User: The target is a HIT family protein from Aestuariimicrobium, and the binder is an antibody Fv with heavy (HC) and light (LC) chains, each numbered sequentially.

Target: MSMEGCIFCRIVKGDVPAREVFRDDTAVAFLDLSPKSPGHTLVVPTTHTENLTSEPAGLALMADAVTTVARTITDRLGASGVTAQINSGAAAGQEVFHLHVHLIPRYQPGQSPRGGPDEMLTQLLGS

Starting binder: VH: QVQLVQSGAEVKKPGASVKVSCKASGYNFLESEMHWVRQAPGQGLEWMGRISPLFLITKYAPRLQDRVTMTRDTSTSTVYMELSSLRSEDTAVYYCASFEGWDLYWGQGTTVTVSS VL: DVVMTQSPLSLPVTLGQPASISCKSSQSLLDNDGFTNLNWFQQRPGQSPRRLIYQNDKRSPGVPDRFSGSGSGTDFTLKISRVEAEDVGVYYCLQSSDKYDLFGQGTRLEIK

Structure prediction before any mutation:
């Protein structure tokens, strides 16, 4: 299900452009606009749910997508690890109320990939 | 190429308000945050706040939060910064700045002079 | 509220010699996911500021390797291993957070 006022629902529908890394029936993943590291990616369920504790249980619906995107980050950007973070609820710092997992790449010193978001997208897509 | 073009210089009296515009081009305006930074004559940089045009989320410097408002017009790709209850110490050059990914772009600056 | 304090405020340096600028925060800048949100900016005379260092110790694209950032928690340092004439300007640390950002006072670097 989607909600008209939700910007992540609009990205899922394709109504708003995003630098998409992954898309299937369960989830869409796209680059964060204020990345904490090169390749910082958001994964959102295609069904609108507000946060981790809302129904339907959106994390369960997109668990395979989260794992796949984290592996893509490791393999194609050379990340040594990935921090997965969910801010559930305003008290935890959530500001967009459509569930999203932050996948934040971690690099060893000197191994961070070069370039901006277009270069990150190209590497993540494998072209 | 990314460009941030600001509105022209303003002269204001104490107690008035000023609204400075910043028009973005060369990238997707909705996919970046816009920051406002000012620099008074002979002084350092002061961060004023930021706006996410896509989400309409604003964050303001604690010193200014009672007097500053940031808005946007998506049809013109423009962000506005309004500072109210102006004082002489608000005399400064006001800059918009945007991160598109890791790259930082600055507007040309807008001089605001507050004098009686 | 966080307070950012730079020292020195004025730094005369001989060409080719190292320079070191300190920035201290009243609160730890380590966030929940283990990143230190401390940036260093350079403003050359008559120019817009540019970011030299992000996340404490990572150089922005195009920044020469003579610039390095280090530190942890509340104490941070920008080092220039060999000062060049083009390095004249004012240097600012900036903390970033989900609530607000804050510049230090600036350090004016000059060639003596």

All structures and binding effects here are computed rather than measured.

Does the variant with HC Phe55→Tyr and HC Glu100→Tyr bind more tightly than the starting design?

Expert: Yes, it is predicted to bind more tightly and becomes the baseline. In CDR-H2, Tyr55 keeps the old ring's packing against the target's helical Ile7 and Phe8 while exchanging Val96 for Leu33. In CDR-H3, position 100 trades a salt bridge with target Arg19 for a hydrogen bond to Asp118. Either substitution could be responsible.

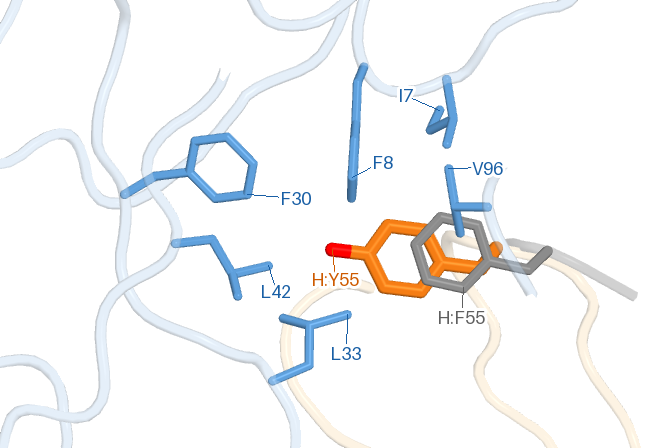
HC Phe55→Tyr near target Ile7, Phe8, Leu33 and Val96, with the old side chain gray, the new one orange and target residues blue. Throughout, dashed lines are the polar contacts of just the one model drawn; some don't hold up in repeat predictions, and the text doesn't count them.

User: Is binding lower or higher after HC Tyr55→Phe and HC Tyr100→Thr?

Expert: Lower, by prediction, so the baseline stays. Phe55 still covers target Ile7, Phe8 and Leu33 and adds Val96, but Thr100 loses the hydrogen bond to Asp118 and finds no lasting partner. Threonine may be too short, though the missing hydroxyl at 55 could also matter.

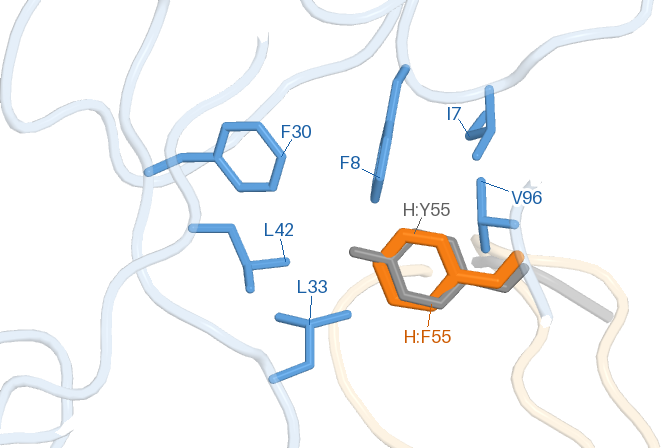
HC Tyr55→Phe near target Ile7, Phe8, Leu33 and Val96.

User: Are HC Trp102→Phe and LC Tyr100→Phe deleterious to binding?

Expert: No, the pair is predicted to be advantageous and is carried forward. In CDR-H3, Trp102 rested on target Pro38, whereas Phe102 lies along the loop through Pro35, Lys36, Ser37 and Pro38. HC Phe99 also gains contact with target Ser34. The smaller ring may fit this loop better, although the substitution at LC 100, a CDR-L3 position with no stable target contact either way, could contribute indirectly.

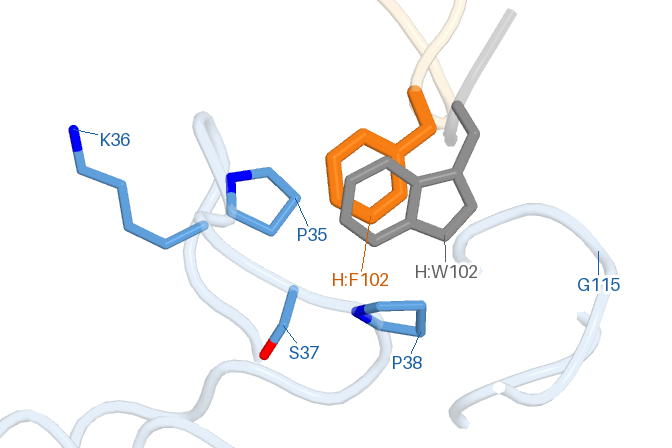
HC Trp102→Phe near target Pro35, Lys36, Ser37 and Pro38.

User: Does reverting with HC Tyr55→Phe and HC Phe102→Trp tighten binding?

Expert: No, predicted binding is weaker, and both are dropped. Trp102 retains target Pro35 and Ser37 but moves from Lys36 and Pro38 toward Gly116 and Pro117. Phe55 exchanges target Leu33 for Val96. HC Leu54 also loses target Leu33, and HC Tyr100 loses its packing on Pro117, suggesting that these rings influence how their neighbors sit.

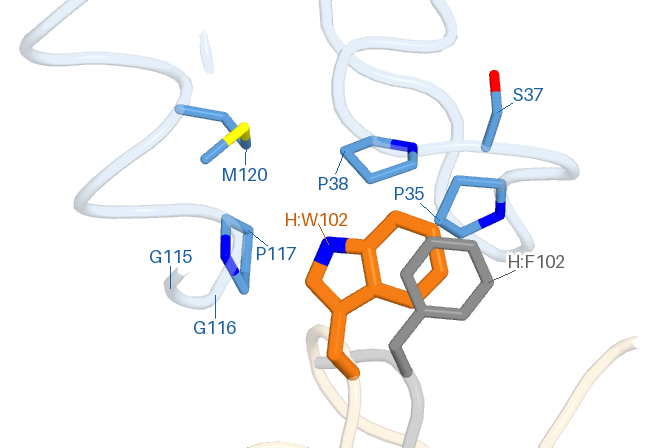
HC Phe102→Trp near target Pro35, Ser37, Gly116 and Pro117.

User: Do HC Glu33→Thr and HC Phe102→Tyr lower or raise affinity?

Expert: Neither; computed affinity is essentially the same, and the baseline stands. In CDR-H1, Thr33 preserves glutamate's hydrogen bond to target Ser34, so that bond needs no charge. Tyr102 gives up target Lys36 but reaches Gly115, Gly116 and Met120 and hydrogen-bonds to the Gly39 backbone. The added contacts bring no net gain in this pairing.

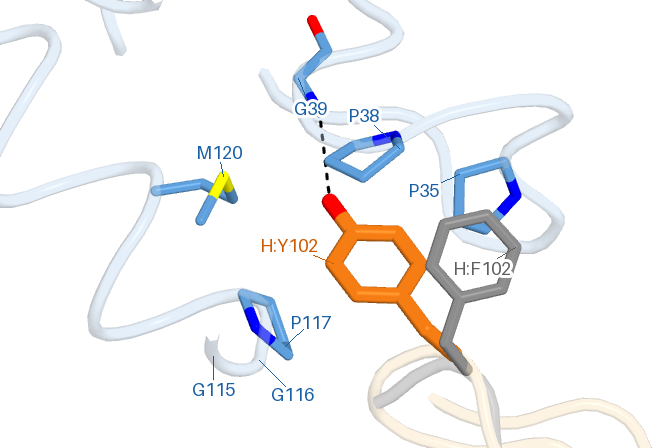
HC Phe102→Tyr near target Pro35, Gly39, Gly115, Gly116 and Met120.

User: Is the combination of HC Tyr55→His, HC Phe102→Leu and LC Pro61→Leu harmful?

Expert: Yes, it is modelled as deleterious and is set aside. The smaller, more polar His55 touches target Ile7 and Val96 but leaves Phe8 and Leu33. Leu102 loses target Lys36, and HC Phe99 loses Ser34. In CDR-L2, Leu61 gives up proline's faint contact with target Arg114. LC Asp33 gains target Ile104, but poorer packing by the heavy chain plausibly outweighs that.

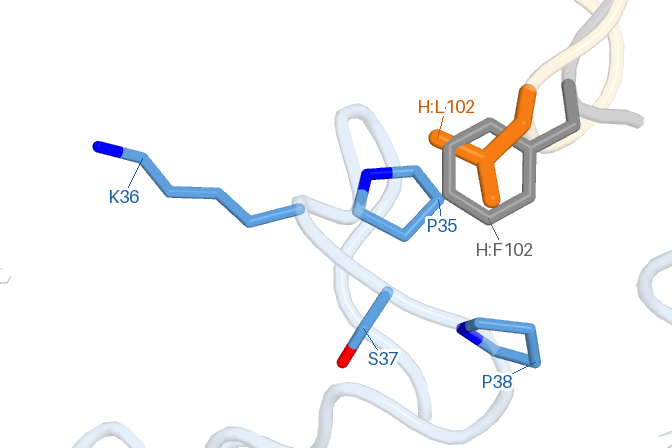
HC Phe102→Leu near target Pro35, Lys36, Ser37 and Pro38.

User: With HC Leu54→Thr, HC Phe102→Leu and LC Asn32→Ile, is binding tighter?

Expert: No, it is expected to be weaker, leaving the baseline unchanged. In CDR-H2, Leu54 spanned the hydrophobic target residues Ile7, Val16 and Leu33, while the shorter Thr54 reaches only Ile7. Leu102 again misses target Lys36 and HC Phe99 loses Ser34, although HC Tyr100 regains its hydrogen bond to Asp118. In CDR-L1, Ile32 merely grazes target Gln85, as asparagine did. Lost nonpolar contact is a likely cause.

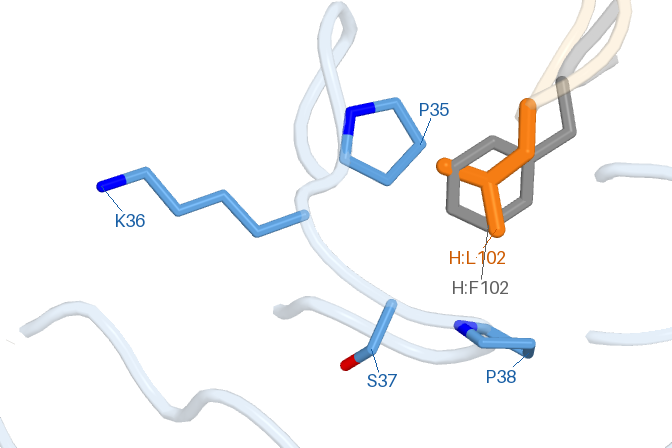
HC Phe102→Leu beside the target loop from Pro35 to Pro38.

User: Which way does binding move after HC Pro53→Val and HC Thr58→Ile?

Expert: Predicted binding is higher, and both join the baseline. Neither CDR-H2 position holds a persistent target contact before or after, so contacts do not explain the gain. An effect on the loop's shape is possible.

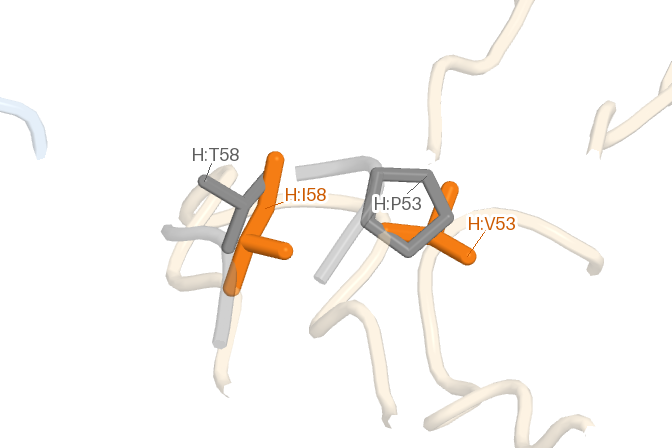
HC Pro53→Val and HC Thr58→Ile, with no target residue close enough to be drawn.

User: Do HC Leu54→Tyr and LC Gly34→Phe hurt binding?

Expert: Yes, the predicted loss is large, and neither is kept. Tyr54 maintains leucine's contacts with target Ile7, Val16 and Leu33 and adds a hydrogen bond to the Pro17 backbone. In CDR-L1, Gly34 made a backbone hydrogen bond to target Arg106, which Phe34 only brushes. Glycine may permit a loop shape that phenylalanine cannot adopt, though the bulk of Tyr54 may also cost something.

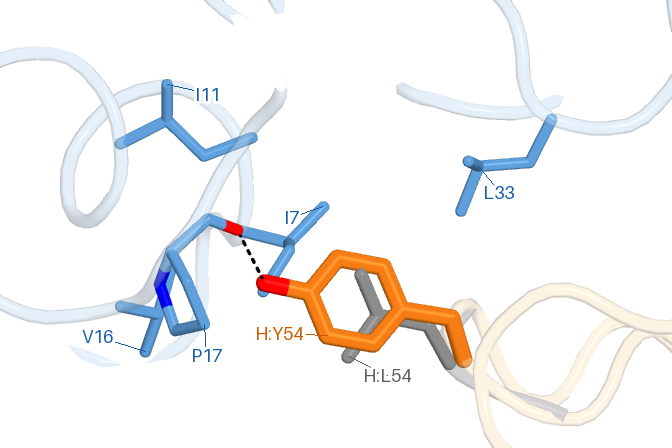
HC Leu54→Tyr near target Ile7, Val16, Pro17 and Leu33.

User: Does a variant carrying HC Leu54→Arg, HC Tyr55→Trp and HC Phe102→Leu bind more tightly?

Expert: No, modelled binding is far weaker, so the baseline holds. Arg54 keeps target Val16 and adds Pro17 but abandons Ile7 and Leu33. Trp55 extends tyrosine's contacts to target Ile11, Phe30 and Leu42. Leu102 loses target Pro35 and Lys36, and HC Phe99 also loses Pro35. New contacts elsewhere, including a salt bridge from HC Arg50 to target Glu95, do not compensate. A charge and a bulkier ring at the hydrophobic patch may shift the binder, but the three effects cannot be separated.

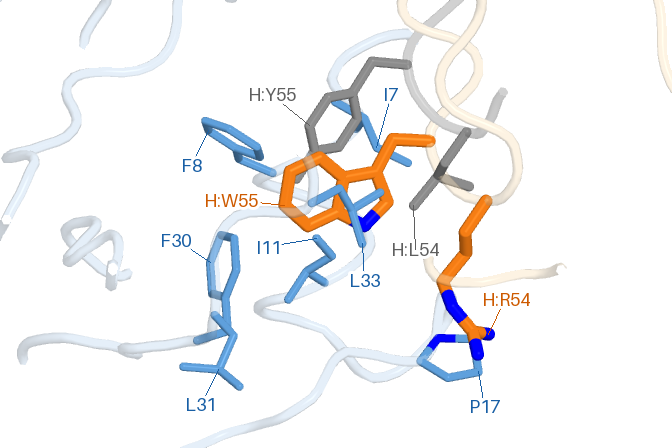
HC Tyr55→Trp and HC Leu54→Arg near target Ile7, Phe8, Ile11, Pro17, Phe30 and Leu33.

User: Is affinity lower or higher with HC Asn28→Thr, LC Leu29→Met and LC Phe35→Gln?

Expert: Higher in the predictions, making this the new baseline. In CDR-H1, Thr28 just reaches target Arg19, where asparagine had no stable contact. LC position 29 has none either way. In CDR-L1, Phe35 lay against the target strand at Ile104 and Arg106, while Gln35 only skims Arg106.

Around it, LC Asp33 switches its salt bridge from target Lys36 to Arg106, and both it and LC Gly34 lose their backbone hydrogen bonds to Arg106. LC framework Tyr54 now meets target Ser37 and Pro38. The gain may reflect this resettling of the light chain.

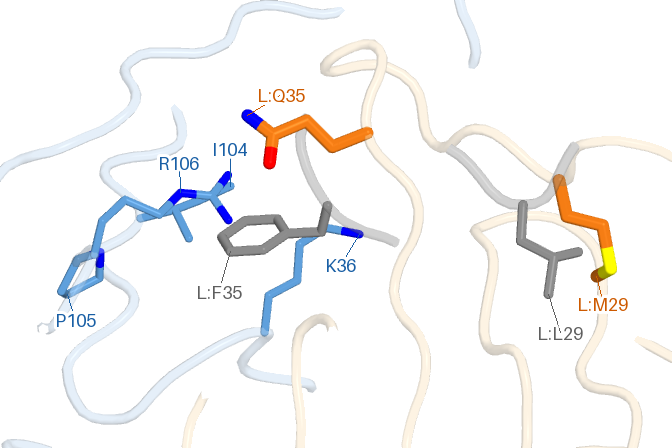
LC Phe35→Gln and LC Leu29→Met, shown with target Lys36, Ile104, Pro105 and Arg106.

User: Are HC Leu54→Thr and LC Asn32→Asp detrimental?

Expert: Yes, the pair is predicted to be deleterious and is discarded. Thr54 holds target Ile7 and Leu33 but loses Val16. Asn32 rested against target Asn87, whereas Asp32 hydrogen-bonds to it, makes a backbone hydrogen bond with Gln85 and forms a salt bridge with Lys36. These bonds may not repay the cost of stripping water from another charge, or the lost leucine packing may dominate.

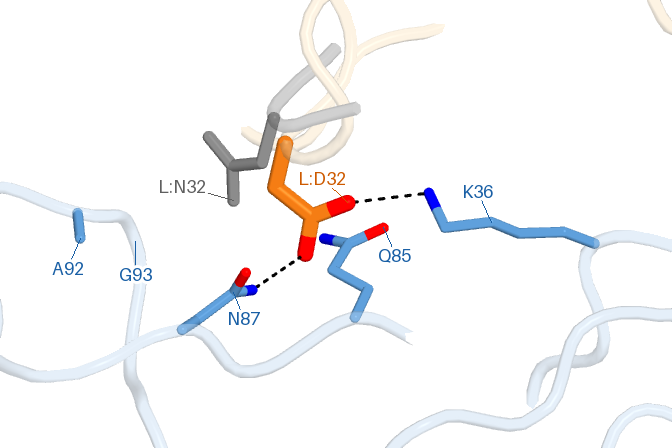
LC Asn32→Asp near target Lys36, Gln85 and Asn87.

User: Do LC Asp31→Glu and LC Pro61→Ile strengthen binding?

Expert: No, computed binding is weaker, and the baseline remains. In CDR-L1, Glu31 preserves the salt bridge with target Lys36. Pro61 now lies along target Ser112, Pro113 and Arg114, but Ile61 retains only Arg114. LC Tyr54 also loses target Pro38 and Ser112, and LC Lys58 loses Tyr107. Proline's compact, rigid ring may help seat CDR-L2, although the longer acid at 31 could share the blame.

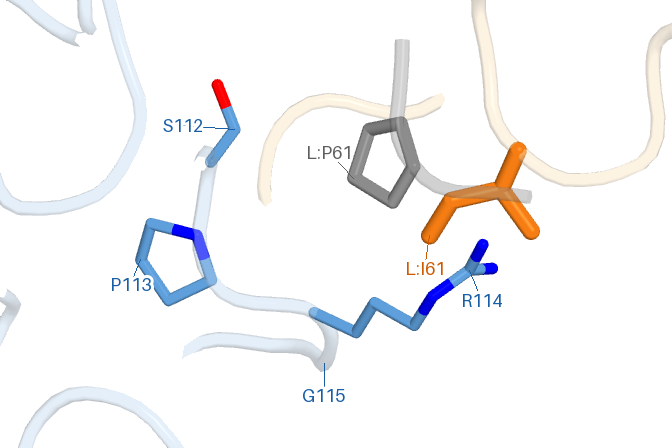
LC Pro61→Ile near target Ser112, Pro113 and Arg114.

User: Does binding fall or rise after HC Phe99→Leu and LC Asp31→Asn?

Expert: It is predicted to fall, so neither is adopted. In CDR-H3, Leu99 loses the ring's packing against target Ser34 and Pro35, and neutral Asn31 loses the salt bridge with Lys36. Also gone are the links from HC Glu33 to target Ser34, HC Tyr100 to Pro117 and LC Asp33 to Arg106. Both replaced residues probably help anchor the same target loop.

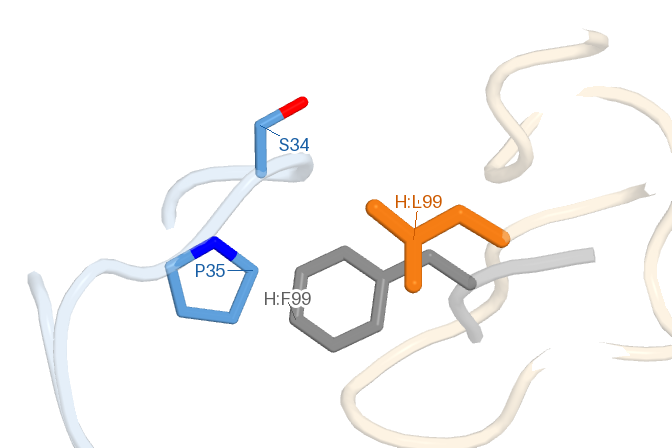
HC Phe99→Leu near target Ser34 and Pro35.

User: Which design is best overall?

Expert: The baseline from round 11, which is predicted to bind far better than the start, with a confidently modelled interface. It carries HC Asn28→Thr, Pro53→Val, Phe55→Tyr, Thr58→Ile, Glu100→Tyr and Trp102→Phe, plus LC Leu29→Met, Phe35→Gln and Tyr100→Phe.

Final binder: VH: QVQLVQSGAEVKKPGASVKVSCKASGYTFLESEMHWVRQAPGQGLEWMGRISVLYLIIKYAPRLQDRVTMTRDTSTSTVYMELSSLRSEDTAVYYCASFYGFDLYWGQGTTVTVSS VL: DVVMTQSPLSLPVTLGQPASISCKSSQSMLDNDGQTNLNWFQQRPGQSPRRLIYQNDKRSPGVPDRFSGSGSGTDFTLKISRVEAEDVGVYYCLQSSDKFDLFGQGTRLEIK

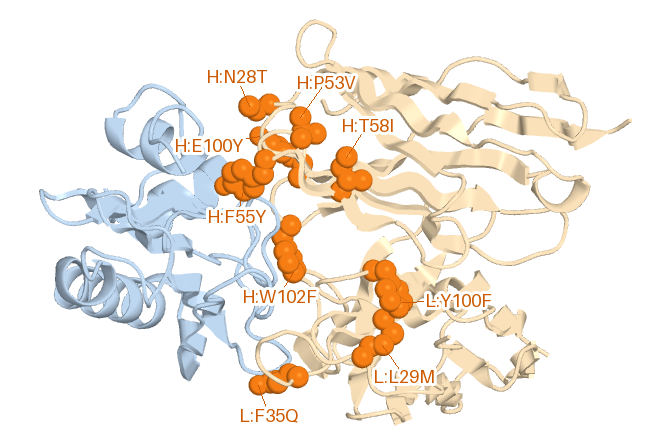
The final complex, with the target pale blue, the binder pale orange and side chains that differ from the start as orange spheres.

User: What does this target want from a binder?

Expert: The predictions favor nonpolar packing surrounded by complementary charges, though every round combines substitutions, so individual preferences are inferred. The target's hydrophobic Ile7, Phe8, Val16 and Leu33 suit leucine at HC 54 and tyrosine at HC 55. Its loop from Ser34 to Pro38 favors phenylalanines at HC 99 and 102, with tyrosine apparently tolerated at 102, and a hydrogen-bonding side chain at HC 33. HC Tyr100 covers target Pro117, while LC Tyr54 and Pro61 meet the loop around Ser112.

Among the charges, target Lys36 pairs with LC Asp31 and Asp98, Arg106 with LC Asp33, Arg19 with HC Glu31, and Glu95 with HC Lys59.

The predictions argue against replacing HC Leu54 with threonine, tyrosine or arginine, putting leucine at HC 99 or 102, returning to tryptophan at HC 102, adding bulk at LC 34, and giving up LC Pro61 or the charge at LC 31. They favor preserving the fit along these target surfaces over simply adding contacts.